The target is a DUF7738 domain-containing protein from Tenacibaculum.

Target sequence: MLKFFKKKKQTNFNIKCATDYVKINEHMLDFPCSNEDLTKIFGEPTRKISSSNEYLIWDEFGFLCSVNDNDQILSLSVYQGNNNPSEYVPQTSFYGKLFFEEDDITFNEFSKIGLGKIAIHRLGSEAETRFGFSIGVNNDFKG

Starting minibinder: MSEEVEKLKKELEELTKDNPELQEEAFEIIKSKVEEYKKNKNVNFSQYSLDILLQASEFSKDKKVIDVVIELTKELIKELQ

Backbone model:
Amino acid sequence: MLKFFKKKKQTNFNIKCATDYVKINEHMLDFPCSNEDLTKIFGEPTRKISSSNEYLIWDEFGFLCSVNDNDQILSLSVYQGNNNPSEYVPQTSFYGKLFFEEDDITFNEFSKIGLGKIAIHRLGSEAETRFGFSIGVNNDFKG
Amino acid sequence: MSEEVEKLKKELEELTKDNPELQEEAFEIIKSKVEEYKKNKNVNFSQYSLDILLQASEFSKDKKVIDVVIELTKELIKELQ
């Protein structure tokens, strides 16, 4: 029996953050992290761009990151825009949910959330363009 | 005024000379990010560069323009440190 069923890859994911941890679906993710840490959760990046920085892009999941000189990934940048993207922008926007503790903050207005090890920043101006958010190391945390 | 900043500024002007609207948008993003840095100087540039990259991508598909916007912003921020 021939089946013309195209099995959809699971590309929807939820991000649950708290003061000191990030959980992506069922996986805990520490920051800084590595390419291997992300690969275990998401598979290989669909593209790598080497320019002024090294960028890893997961087009179907709607996020990217940069890798520093120590092979560390300090944050994920999650794209929520709807423009025709440049070469750098993931081809698909993120369509999951972002939680901080119990609160769904996927489209909330904020500049920065984070008093512990993890910070969440809204990407874009605070004005009319909410094209994403980032999650990663809180640079203000010293402890 | 640093030598690297002047070089990058001239490069961006040359890349955008035939599109004044793009040139204006590119410099406005740089100005906005430098002003944002002045308000919160304790940022990680790896995270900051990703924000600049995505913002620049909203107005230009030209990789060269996007790269220079990021580098010029980076050099201007270094001068504030």

None of these binders has been made or tested, and all structures and binding effects are predictions.

As a variant of the starting design, V43K+I66H is predicted to be a much weaker binder. V43 only grazes target N139, while I66, on the binder's fourth helix, rests against target Y88. The mutant has no reliable pose. Histidine may be a poor substitute for hydrocarbon beside that ring, but the added lysine could also be responsible.

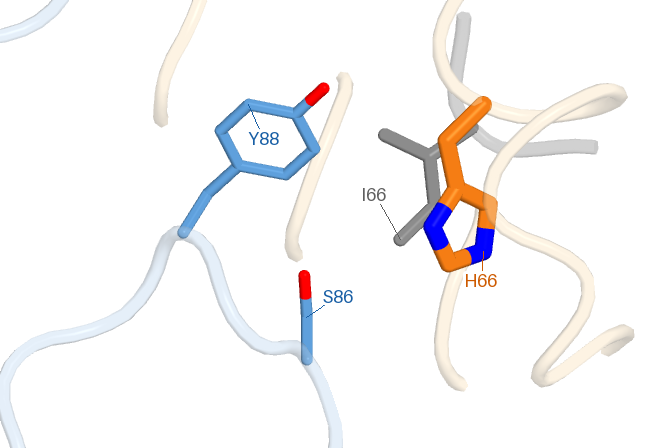
I66H beside target S86 and Y88, with the old side chain in gray, the new one in orange and target residues in blue. Here and below, any dashes link polar atoms that lie close in one sampled model; some don't hold up in repeat predictions, and the text doesn't count them.

For D51I+S60R, the computed verdict is strongly detrimental. D51, on the third helix, lies against target L123, and loop residue S60 skims target S86. Isoleucine might seem a natural partner for leucine, but together with the bulky arginine it leaves the binder's placement uncertain.

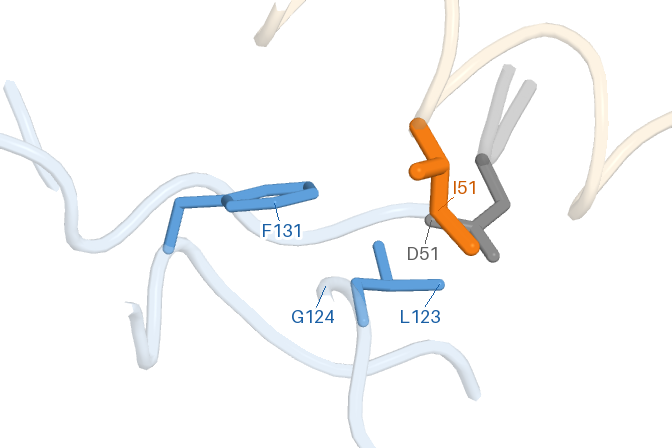
D51I, overlaid on the earlier pose, near target L123, G124 and F131.

In mutant S49A+L50F, predicted binding is diminished. On the third helix, S49 brushes target N53 and Y55, while L50 sits on the strand residues Y55, L64, C65, S66 and S77. A rigid ring may fit this surface poorly, although the mutant yields no dependable pose and the swaps cannot be separated.

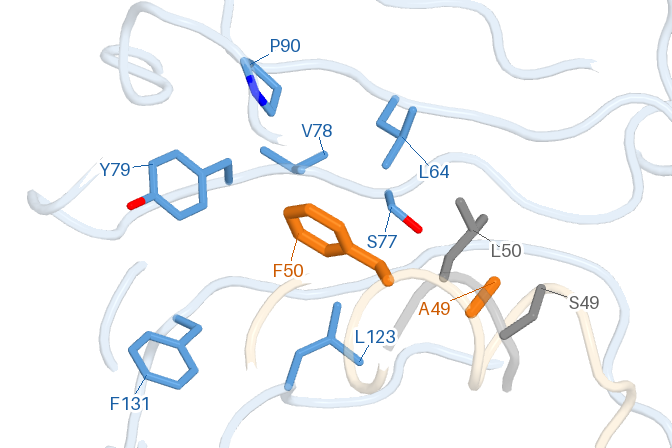
S49A+L50F with target residues including L64, S77, Y79 and F131.

Modelling S60K+K63L gives severely impaired binding. The swaps put a long, charged side chain near target S86 and remove the lysine that lies against target E87 and Y88. Losing a positive charge beside that glutamate could matter, but there is no trustworthy complex to confirm it.

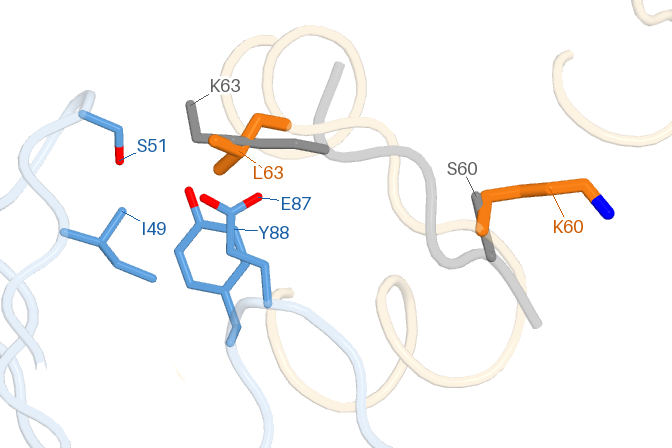
S60K+K63L near target I49, S51, E87 and Y88.

For predicted binding, N44H+Q47S+I70V is very harmful. Loop residue N44 rests on target L74, and I70 lightly touches target S52 and Y55. Q47 lies on target S75 and hydrogen-bonds to N139 and the V137 backbone. Serine is probably too short to do the same, though no pose emerges clearly enough to assign blame.

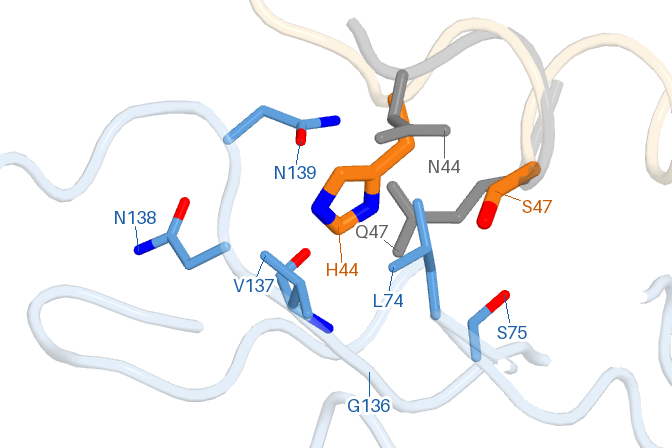
N44H+Q47S, overlaid on the earlier pose, near target L74, S75, V137 and N139.

Q47M+K61I leaves the modelled hold on the target far looser. Methionine keeps roughly the reach of Q47 without its hydrogen-bonding amide, and isoleucine replaces a loop lysine lying on target N84. Either loss of polarity might explain why the binder finds no convincing position.

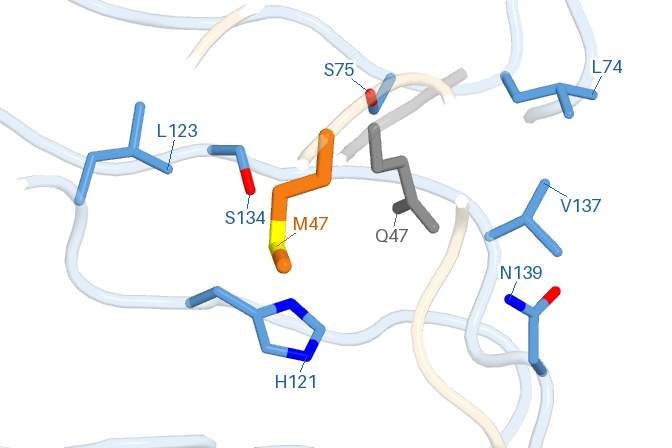
Q47M among target residues including S75, H121, V137 and N139.

The N44I+S60A variant is expected to bind much more weakly. It removes polar groups next to target L74 and S86, and again cannot be placed with confidence. Both positions are in binder loops, where asparagine and serine may support the local backbone shape.

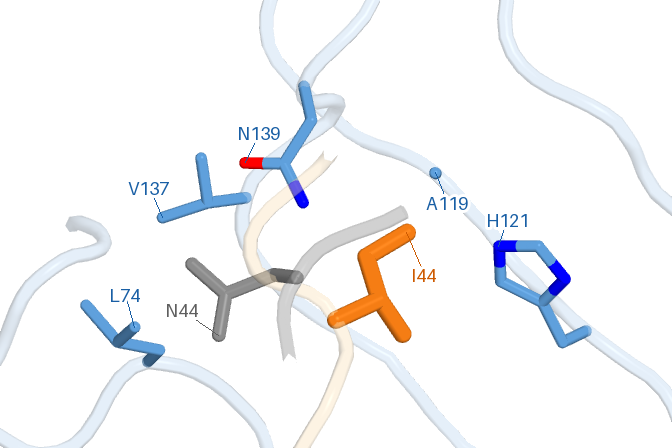
N44I near target L74, H121, V137 and N139.

The predicted verdict on L53I is beneficial, and this mutant becomes the working design. On the third helix, L53 touches target Y55, L64 and Y88, and isoleucine keeps only the tyrosines. Binder L54 also leaves target L64, while Q47 and E58 lose their hydrogen bonds to the target's V137 backbone and Y79, respectively. Earlier branching may suit the space beside the rings, but the contacts alone do not explain the gain.

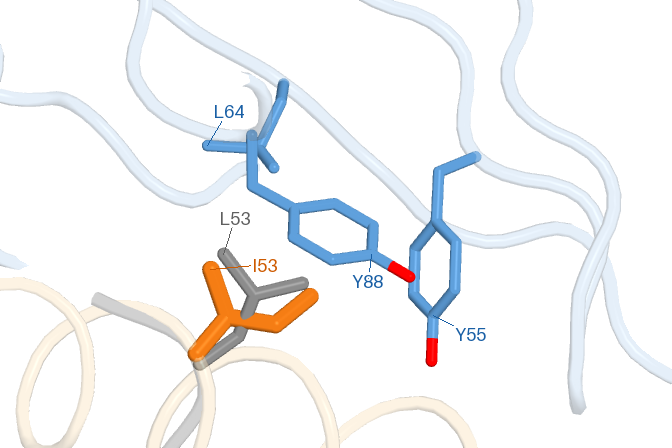
L53I with target Y55, L64 and Y88.

In mutant V43I, computed binding is essentially preserved. Here V43 has no persistent target contact, and isoleucine just reaches target N139. Binder Q47 regains target S75 and the V137 backbone, while N42 and E71 stop resting on target N139 and S52, respectively. The extra carbon seems to matter little at this edge, and the working design keeps valine.

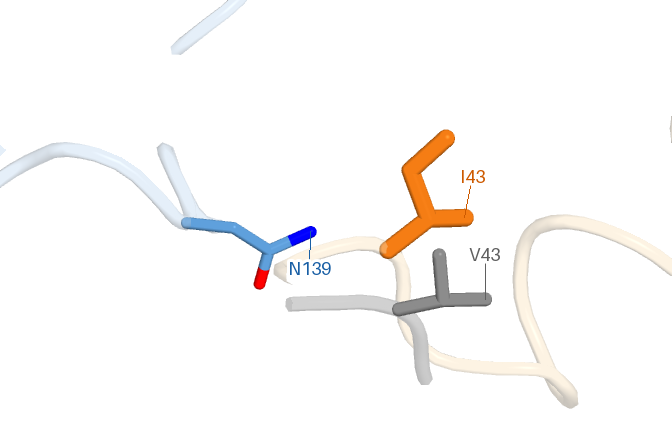
V43I beside target N139.

Modelling L54M+E71D gives improved binding, and both swaps are carried forward. L54 lies on target Y79 and L123, and the longer, flexible methionine also reaches F131. On the fourth helix, the shorter D71 turns a simple contact with target S52 into a hydrogen bond. Binder N40 gains a bond to target D140, and V43 replaces N42 against target N139. Either swap could supply the benefit.

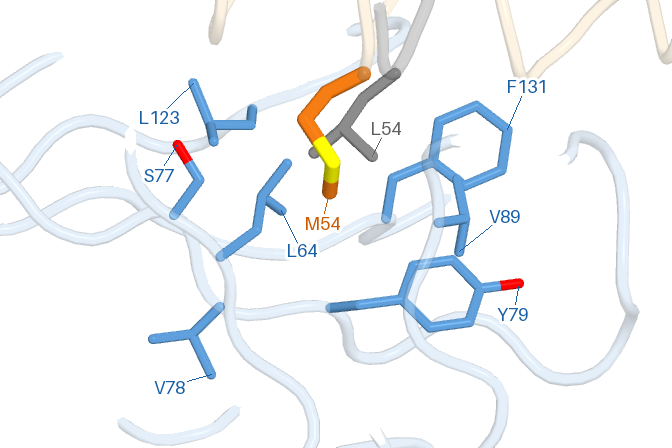
L54M among target residues including L64, Y79, L123 and F131.

For predicted binding, E58N+S60G+I66T is highly damaging. E58 rests on target F131 and bonds to the S125 backbone, whereas asparagine only skims N84 and F131. G60 loses its light touch on target S86, though T66 still meets Y88. Binder S57 also loses its bond to target S86, and D67 no longer packs against Y88. The smaller side chains may together loosen the grip on this target loop.

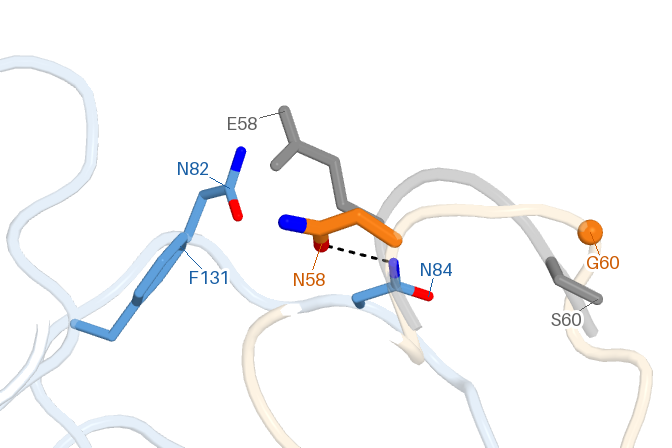
E58N+S60G near target N82, N84 and F131, with the old binder overlaid on the new pose.

S49R+L50I+I70Q leaves the modelled hold tighter, and all three swaps enter the working design. R49 lies against target N53, giving up serine's hydrogen bonds to N53 and Y55. Q70 bonds to that tyrosine, which isoleucine only brushed. I50 keeps target Y55, L64 and C65 and exchanges S66 for S77. In the binder loop, the V43 backbone now bonds to target N139 and N44 to the L74 backbone, while nearby S46 loses some contacts. The gain belongs to the combination, which may seat the binder slightly differently.

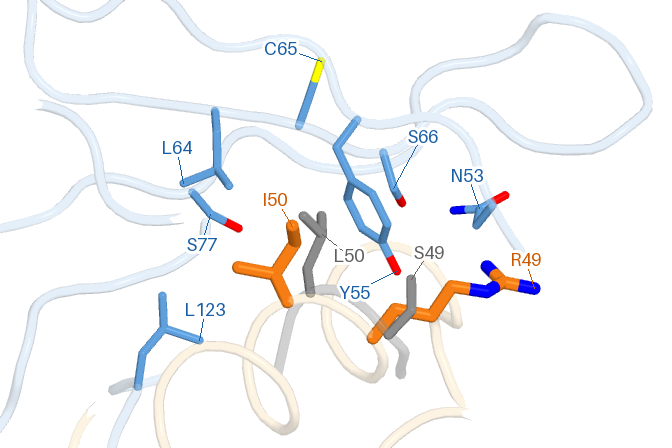
S49R+L50I with target residues including N53, Y55, L64 and S77.

Against this working design, R49E is predicted to be a far weaker binder. Glutamate forms hydrogen bonds to target N53 and Y55, where arginine simply rested on N53. Yet binder N40, N44 and Q47 lose their bonds to target D140, L74 and S75, respectively. Since neutral serine served earlier, the negative charge may be unwelcome here. New local bonds do not guarantee a better interface overall.

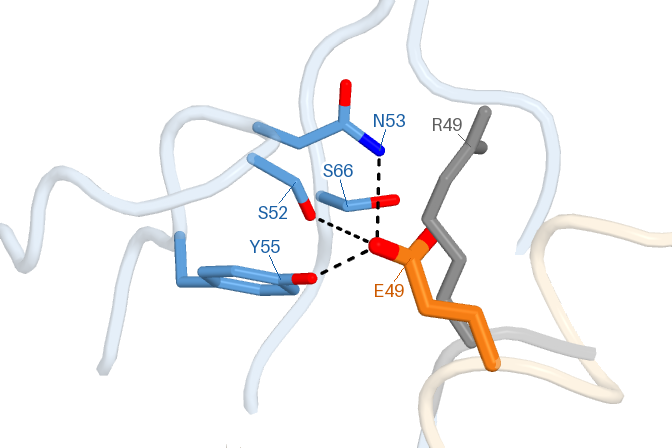
R49E near target S52, N53, Y55 and S66.

The computed verdict on N42W+E58F is detrimental. N42 rests on target N139 and bonds to its backbone, while tryptophan lies on K112 and D140 and bonds to N139 through its own backbone. F58 keeps target F131 and adds N84. Binder K63 gains a bond to the target's S50 backbone, but N40 loses target D140 and Q55 loses G124. The rings apparently do not repay what they disturb.

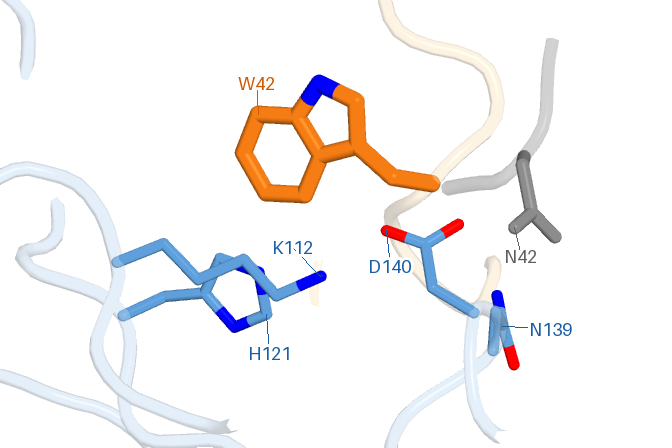
N42W near target K112, H121, N139 and D140, with the old binder overlaid on the new pose.

In mutant Q70I, predicted binding is diminished. Restoring the original isoleucine trades the hydrogen bond to target Y55 for a glancing touch. Binder N44 also loses its bonds to the target backbone at L74 and V137, and N42 takes over target D140 from N40. This single swap suggests that the glutamine contributes in its own right, probably by pairing with the tyrosine hydroxyl.

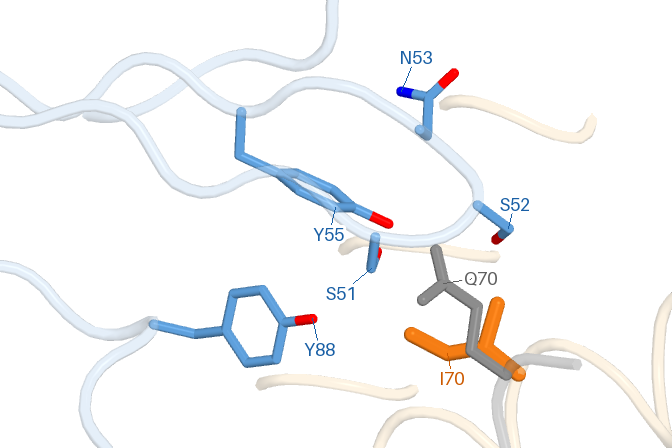
Q70I near target S52, N53, Y55 and Y88.

Modelling N44L+R49E+K61P gives greatly impaired binding, with no reliable pose. Leucine cannot make N44's side-chain bonds to the target backbone, and proline constrains a binder loop that skims target P85 and S86. R49E is already very costly alone, so little can be concluded about its companions.

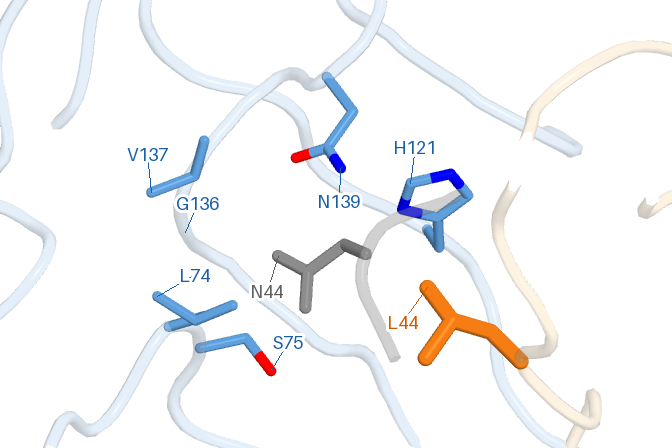
N44L, overlaid on the earlier pose, near target L74, S75, V137 and N139.

For predicted binding, S46D+R49E is very harmful. On the third helix, S46 bonds to target S66 and rests on L74, while R49 lies on target N53. Acids one turn apart may repel each other or be costly to bury, but the pose is uncertain and R49E could account for the loss by itself.

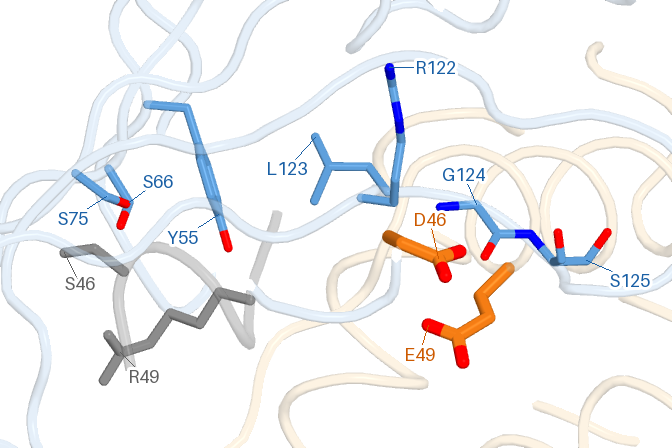
S46D+R49E, overlaid on the earlier pose, near target residues including Y55, S66 and S75.

The best design overall carries S49R+L50I+L53I+L54M+I70Q+E71D. It is predicted to bind far better than the starting design, with a confidently modelled interface.

Final sequence: MSEEVEKLKKELEELTKDNPELQEEAFEIIKSKVEEYKKNKNVNFSQYRIDIIMQASEFSKDKKVIDVVQDLTKELIKELQ

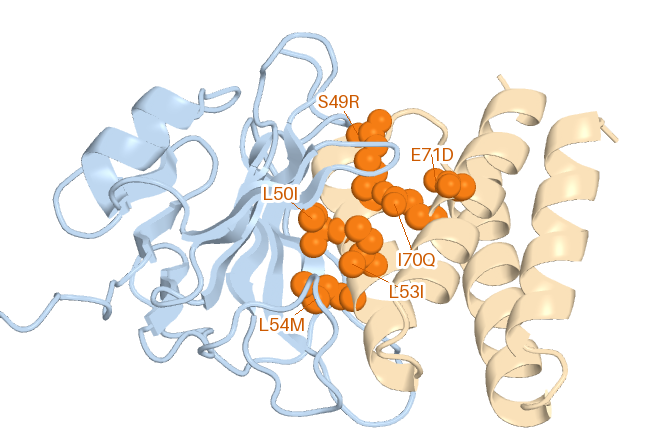
The final complex, with the target in pale blue, the binder in pale orange and side chains that differ from the start as orange spheres.

The predictions favor an aliphatic center on the binder's third helix, with I50 on target Y55, L64, C65 and S77, I53 against Y55 and Y88, and M54 on L64, Y79 and V89. The clearest evidence is for isoleucine over leucine at 53, since the other two arrived alongside further swaps.

Around that center, they favor polar side chains that can reach a partner, notably Q70 for target Y55 and, less certainly, D71 for target S52. Binder S57, K63, I66 and D67 hold the target loop from S86 to Y88. Binder N40, N42, N44, S46 and Q47 supply hydrogen bonds around target S66, L74, S75 and V137 to D140, while V43 tolerates isoleucine.

The predictions argue most directly against glutamate in place of R49 and isoleucine in place of Q70. Aromatic rings at 42, 50 or 58 and replacements of N44, Q47, S60, K61 or I66 also accompany weaker predicted binding, but only in combined swaps, so those cautions are less certain.